The binder covered an arginine-rich face of UPF0235 protein EPO00_11490 from Chloroflexota, formed by several β-strands and their neighbouring loops.

The target sequence was: MSRPDDRARIPVRVTPRAGRDGIDGVVDGHLRVRVAVAPIDGAANAAVERLIGEALGIPPSSVATIRGARSRSKVIVIIGISPATITARWPGLVV

The starting binder, a 121-residue nanobody, was: QVQLQESGGGLVQPGSSLRLSCAASGFTFSKSSMAWVRQAPGKGPEWVSSILDDPDFSWYATSVKGRFSISRDNPSKTLYLQMNSLRPEDSAVYYCARILEGPDDGIYDYRGQGTQVTVSS

Structure prediction before any mutation:
Amino acid sequence: MSRPDDRARIPVRVTPRAGRDGIDGVVDGHLRVRVAVAPIDGAANAAVERLIGEALGIPPSSVATIRGARSRSKVIVIIGISPATITARWPGLVV
Amino acid sequence: QVQLQESGGGLVQPGSSLRLSCAASGFTFSKSSMAWVRQAPGKGPEWVSSILDDPDFSWYATSVKGRFSISRDNPSKTLYLQMNSLRPEDSAVYYCARILEGPDDGIYDYRGQGTQVTVSS
């Protein structure tokens, strides 16, 4: 059961300038995320945070990019969702 | 020229420990994320562990989590993999790799010959 103060850090690999936004599942323990925008600090990060929030049913404000803002390899923190819930949603994702 | 050279493998018994090293040169090691990938005979490459340029961020495949520890020493440009409680299924050639930032294809840049780890009773 998820608690409001739960925190999880997940590795994300981003494919920028994709045809459309989406989450493609897990490869090598990383969540693969496609974003239509260029891989610049604000736009790509906002898209990733929104996609993850939507997939987990939580507000985008509970999803933050804490590392790799200008990188395809990002660290995302998720607040209010237990690690067990995240791995149940995306089997193979390392948390 | 980018170079990666793996070492520290060997033939050991189950439950043993080994420490792999990867000597890097020809790129800014401290600004690169790195990975260990292994390949057993007749199998495709299997991701083992990754570490960002910030060493506080590292991840492990489920099969090795709790037994293996990745680390890096940026001044000596060396990546490490401490392997504890080794099992026969860990037997493989272990490669270190630079994680690429480019938009295309392969995520891992392999430059070395790898180091053989064999775990047998």

All structures and outcomes here were predicted rather than measured, and real binding may differ. Residues were numbered sequentially along each chain, not by an antibody scheme. The nanobody met the target through its framework and its second and third complementarity-determining loops, CDR2 and CDR3. Each mutant was made from, and compared with, the best design so far, termed the incumbent.

The first mutant carried threonine in place of Ile99, a CDR3 residue that only grazed the target's Arg13 and Ser73. Relative to the incumbent, the mutation was predicted to be highly detrimental to binding and was dropped. No reliable complex was obtained. Such light contacts did not explain the loss, although a polar hydroxyl may have disturbed packing at the base of the loop.

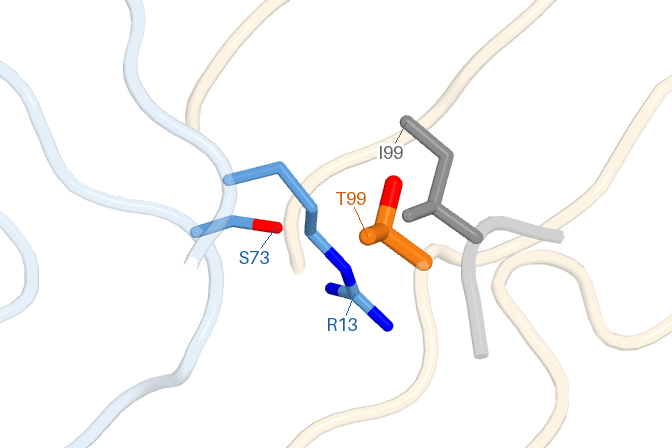
Threonine (orange) in place of Ile99 (gray), with target Arg13 and Ser73 (blue). Each close-up shows one of several predicted models, with close polar atoms joined by dashes; some don't hold up in repeat predictions, and the text doesn't count them.

Valine was then tried in place of the same Ile99. Predicted binding was preserved, and the starting design remained the incumbent. Valine brushed the same target residues. Since it resembles threonine in shape but lacks the hydroxyl, nonpolar character probably mattered more here than isoleucine's extra carbon.

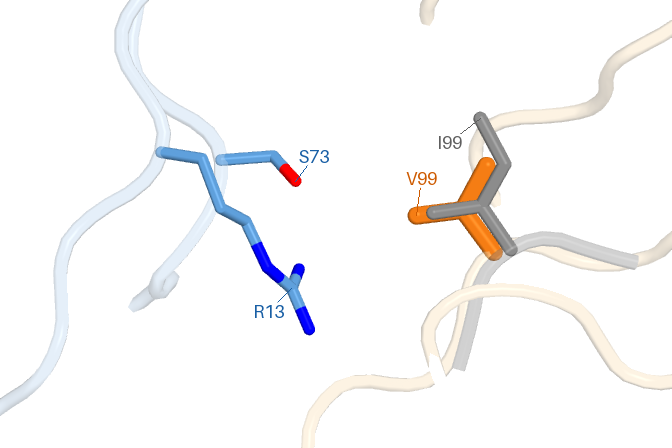
Valine in place of Ile99, with target Arg13 and Ser73.

The next mutant combined glutamate in place of Asp56, a CDR2 residue without a steady contact, and lysine in place of Pro103, whose backbone in CDR3 hydrogen-bonded to target Arg72. It gained predicted affinity and became the incumbent. Glu56 formed a salt bridge with target Arg9, while Lys103 only skimmed Arg72. Either glutamate's longer reach or release of proline's backbone constraint could have helped.

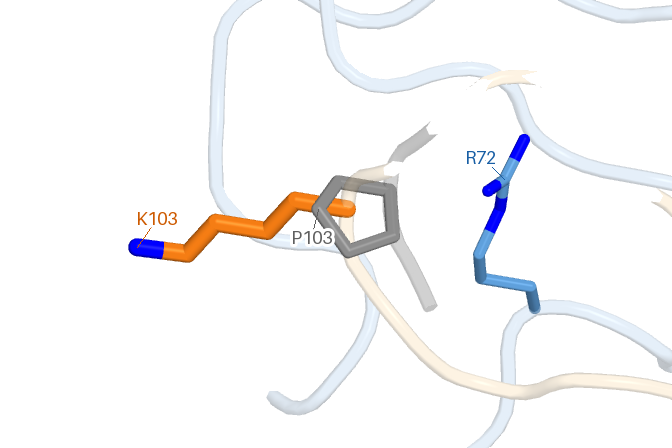
Lysine in place of Pro103, with target Arg72.

Glycine in place of Asp54 was paired with leucine in place of Gly102. In CDR2, Asp54 had rested against target Arg67 in a salt bridge; in CDR3, the Gly102 backbone had hydrogen-bonded to target Arg72. The pair was expected to harm binding severely and was discarded. The binder could not be placed with confidence, perhaps owing to the lost charge pair, the added bulk in CDR3, or both.

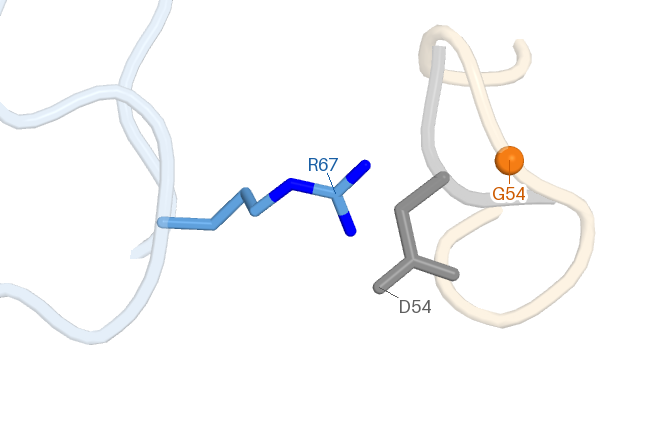
Glycine in place of Asp54, with target Arg67.

Another mutant had aspartate in place of Phe57, whose ring in CDR2 lay against the target's Arg9, Ile66, Arg67 and Val75. Modelled binding was greatly diminished, and phenylalanine stayed. No dependable arrangement emerged. Despite the nearby arginines, a small carboxylate was presumably a poor substitute for a ring covering nonpolar strand residues.

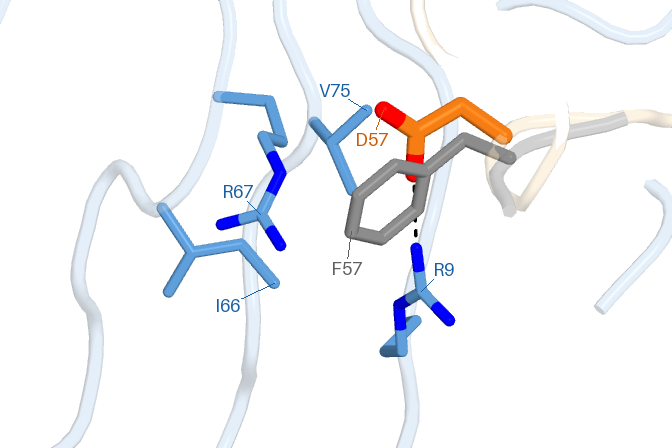
Aspartate in place of Phe57, with target Arg9, Ile66, Arg67 and Val75.

Alanine was introduced in place of Gly106, a CDR3 residue in marginal contact with target Arg13. Predicted affinity rose, and the mutation was carried forward. The contact remained marginal and so did not account for the gain. Alanine allows fewer backbone conformations than glycine and may have steadied the loop.

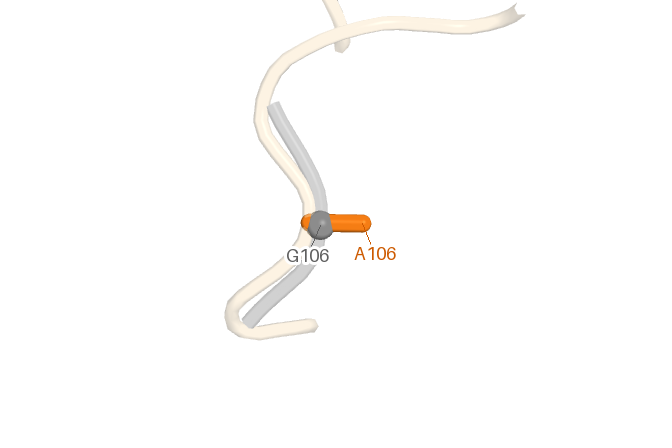
Alanine in place of Gly106, with no target residue near enough to draw.

Two CDR3 mutations followed: glutamate in place of Lys103, which lightly touched target Arg72, and valine in place of Tyr108, which hydrogen-bonded to target Asp28. Together they were predicted to be strongly detrimental to binding, and neither was kept. The complex could not be modelled reliably. Valine's side chain cannot hydrogen-bond, which offered one explanation, but the charge reversal at 103 could also have contributed.

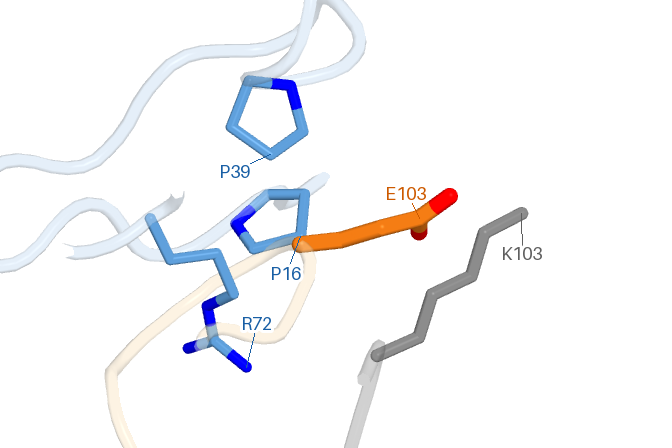
Glutamate in place of Lys103, laid onto the earlier design's pose, with target Pro16, Pro39 and Arg72.

Aspartate in place of Ser33, a CDR1 residue with no stable target contact, came with glycine in place of Asp104, whose CDR3 backbone hydrogen-bonded to target Arg72. Computed binding was about unchanged, so the incumbent stood. Gly104 kept the backbone bond. Asp33 formed a salt bridge with target Arg67 while the binder's Asp54 lost its own, suggesting that the arginine had merely exchanged partners.

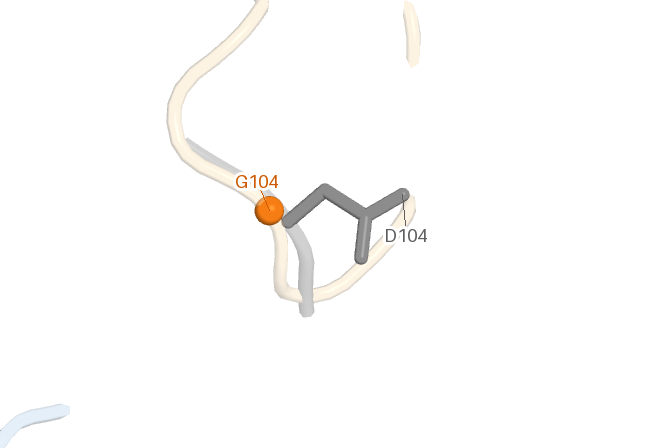
Glycine in place of Asp104, with no target residue close enough to show.

Aspartate was then restored in place of Glu56, which in this incumbent only grazed target Arg9. Predicted affinity was on a par, and Glu56 was retained. Asp56 again made no steady contact. This pointed to position 103 as the likelier source of the earlier paired gain, although Ala106 had since altered the background.

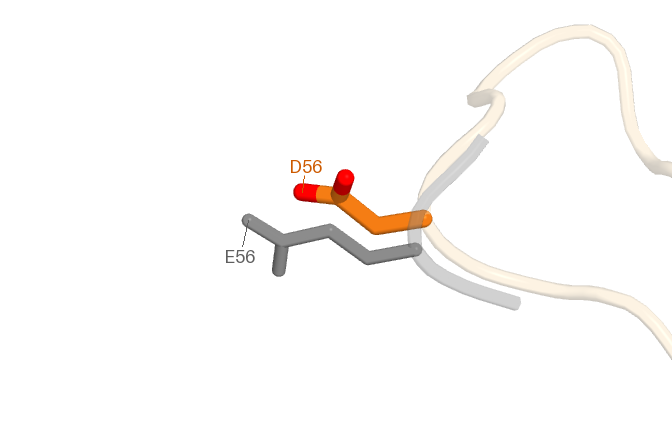
Aspartate in place of Glu56, with no target residue within drawing range.

Tyrosine in place of Asp53, which had no steady partner from its place in CDR2, was combined with aspartate in place of Glu101 in CDR3. Glu101 had leaned on target Ser71 and hydrogen-bonded to it and to the Arg72 backbone. The pair was expected to be neutral for binding and was not adopted. Asp101 kept those contacts and added a salt bridge to target Arg13, Tyr53 hydrogen-bonded to the backbone of target Gly68, and the binder's Leu52 settled against target Arg67. The added contacts brought no evident benefit, possibly because burying polar groups costs them their bonds to water.

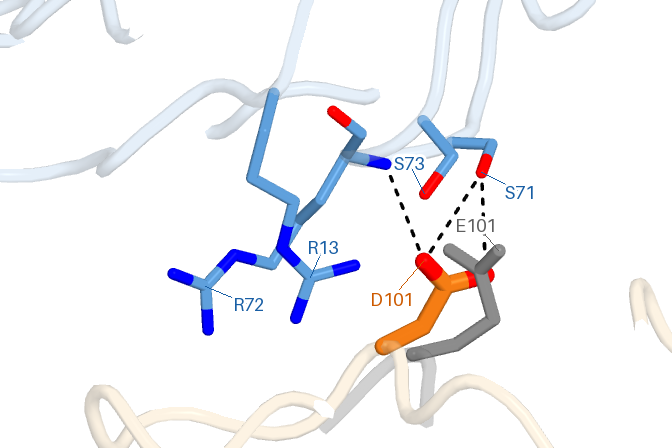
Aspartate in place of Glu101, with target Arg13, Ser71, Arg72 and Ser73.

The following mutant carried threonine in place of Ile107, a CDR3 residue that brushed the target's Arg13 and Arg32. Modelled binding was enhanced, and this mutant became the incumbent. Thr107 hydrogen-bonded to Arg32. Threonine kept a β-branched shape while offering an oxygen to the arginine, which probably suited this polar patch better than hydrocarbon alone.

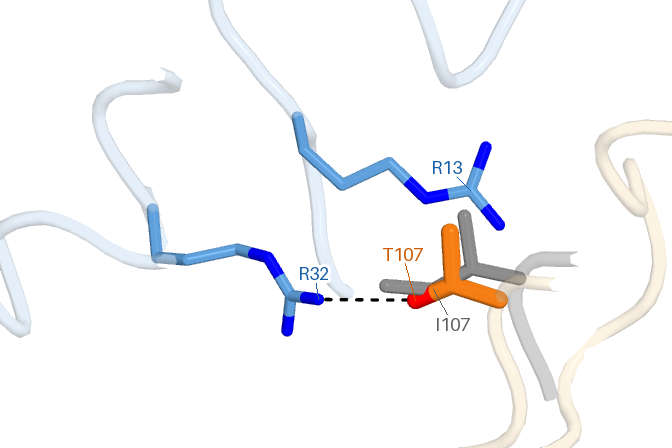
Threonine in place of Ile107, with target Arg13 and Arg32.

Leucine in place of Gly102, whose backbone bonded to target Arg72, was next examined alone. It gave a large loss of predicted affinity and was rejected. The backbone bond survived, leaving the loss unexplained by the contacts; the loop may have depended on glycine's small size or conformational freedom. This mutation could therefore have sufficed for the earlier loss alongside Gly54.

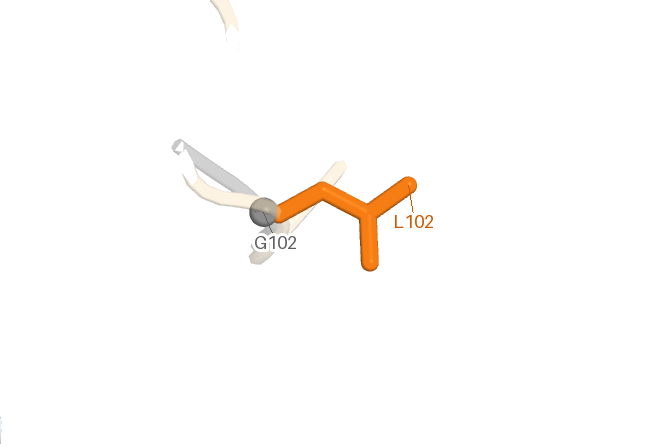
Leucine in place of Gly102, with no target residue near enough to appear.

Leucine in place of Gly102 was also combined with isoleucine in place of Thr107, altering hydrogen-bond partners of target Arg72 and Arg32, respectively. Relative to the incumbent, the pair was predicted to be very harmful to binding and was set aside. This time no trustworthy complex formed in the model. That was consistent with a useful role for Thr107, although leucine alone had already been very costly.

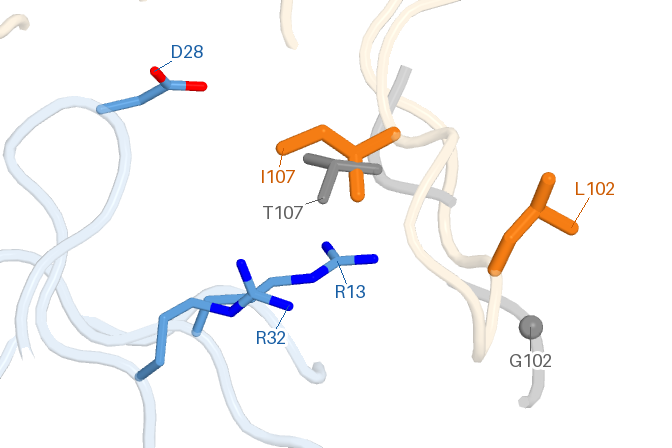
Leucine in place of Gly102 and isoleucine in place of Thr107, with target Arg13, Asp28 and Arg32.

Valine in place of Phe57, which covered target Arg9, Ile66, Arg67 and Val75, was accompanied by tryptophan in place of Ile99, which skimmed target Arg13 and Ser73. Computed binding fell sharply, and the incumbent stood. The binder's placement was uncertain. Valine may have left the strand patch partly uncovered, or tryptophan may have crowded the base of CDR3; the effects could not be separated.

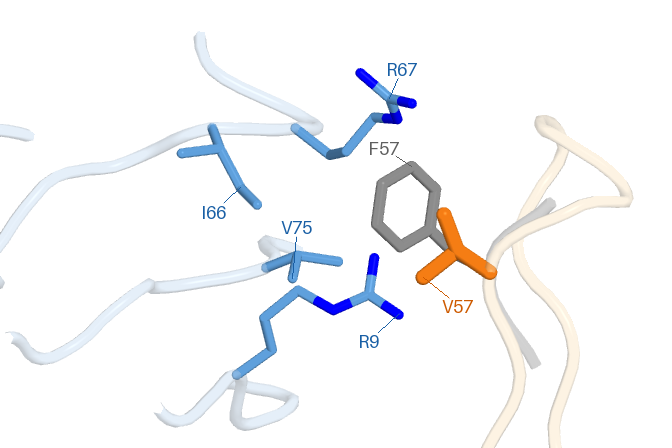
Valine in place of Phe57, with target Arg9, Ile66, Arg67 and Val75.

Tryptophan was put in place of Leu100, a CDR3 residue that hydrogen-bonded through its backbone to target Arg13. The mutant showed a large predicted affinity loss, and leucine was kept. Trp100 made the same bond, so the contacts gave no explanation, though the bulky indole may have been hard for the loop to accommodate.

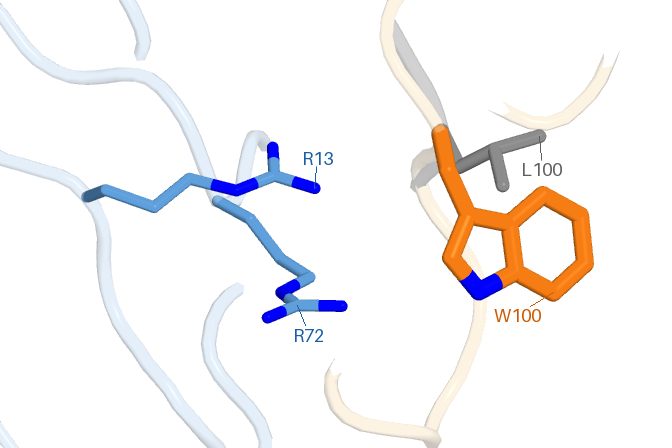
Tryptophan in place of Leu100, with target Arg13 and Arg72.

A further mutant had tyrosine in place of Asp105, which formed a salt bridge from CDR3 to target Arg17. The mutation was expected to be severely detrimental to binding and was not retained. No convincing bound arrangement was found. A bulky neutral ring could not balance the arginine's charge, and the lost pairing may have helped hold CDR3 against the target.

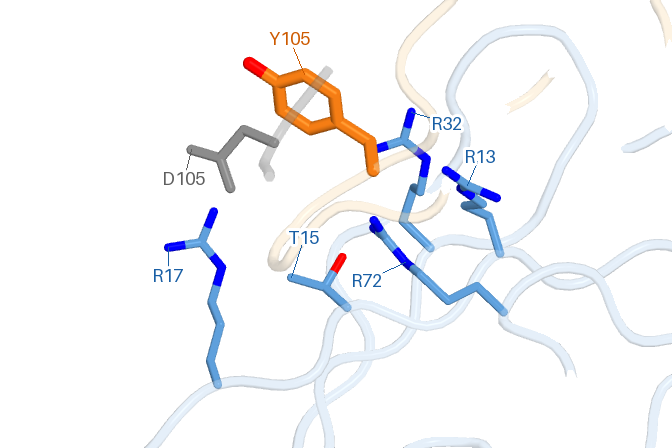
Tyrosine in place of Asp105, laid onto the earlier design's pose, with target Arg13, Thr15, Arg17, Arg32 and Arg72.

Arginine in place of Trp59 was paired with isoleucine in place of Leu100. In CDR2, Trp59 had lain on the target's Pro11, Val75 and Val94, while the Leu100 backbone had bonded to target Arg13. Predicted binding was much diminished, and both mutations were dropped. The complex was too uncertain to assign contacts. A positive charge probably suited neither the nonpolar patch nor its basic surroundings, but β-branching at 100 could also have strained CDR3.

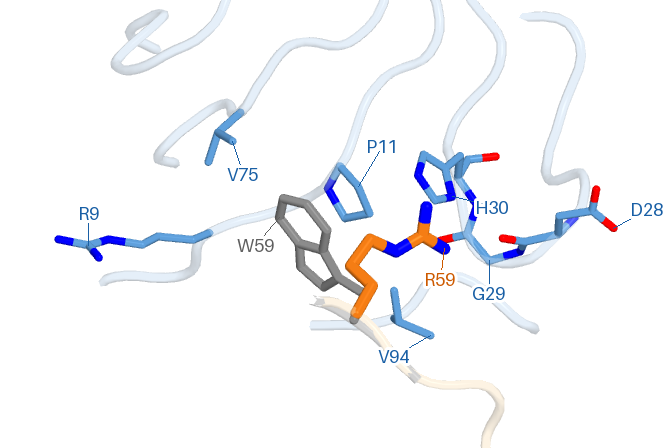
Arginine in place of Trp59, laid onto the earlier design's pose, with target residues including Pro11, Val75 and Val94.

The best design overall carried glutamate in place of Asp56, lysine in place of Pro103, alanine in place of Gly106 and threonine in place of Ile107. Its predicted binding ranked far above that of the start, and its interface was modelled with moderate confidence.

Its sequence was: QVQLQESGGGLVQPGSSLRLSCAASGFTFSKSSMAWVRQAPGKGPEWVSSILDDPEFSWYATSVKGRFSISRDNPSKTLYLQMNSLRPEDSAVYYCARILEGKDDATYDYRGQGTQVTVSS

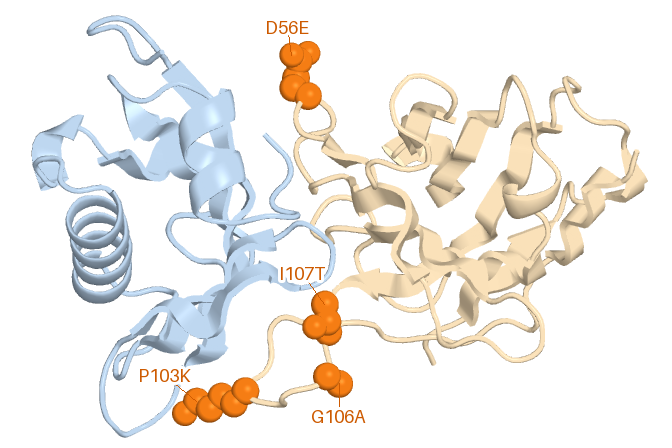
The whole final complex, with the target pale blue, the binder pale orange and the side chains that differ from the start as orange spheres.

Taken together, the predictions favoured a binder with aromatic residues over the target's nonpolar patches: Phe57 on Ile66 and Val75, and Trp59 on Pro11, Val75 and Val94. Around these, they favoured acidic or hydrogen-bonding side chains, with the binder's Asp105, Thr107, Asp54 and Tyr108 facing the target's Arg17, Arg32, Arg67 and Asp28, respectively. The evidence was most direct for positions 57, 105 and 107, since 54, 59 and 108 were changed only in pairs. In the framework, Trp47 lay against target Asp28, Gly29, His30 and Val94, and Lys65 bonded to the backbone of target Val95, but neither was varied.

In CDR3, whose backbone engaged target Arg13 and Arg72, the preferred residues were isoleucine or valine at 99, leucine at 100, an acidic residue at 101 beside target Ser71, glycine at 102, alanine at 106 and probably lysine rather than proline at 103. Positions 33, 53, 56 and 104 appeared tolerant of the changes tried. The predictions argued against putting charge on the nonpolar patches, polarity at 99, added bulk at 100 or 102, and loss of the acid at 105. Even on so basic a surface, an additional salt bridge did not reliably raise predicted affinity.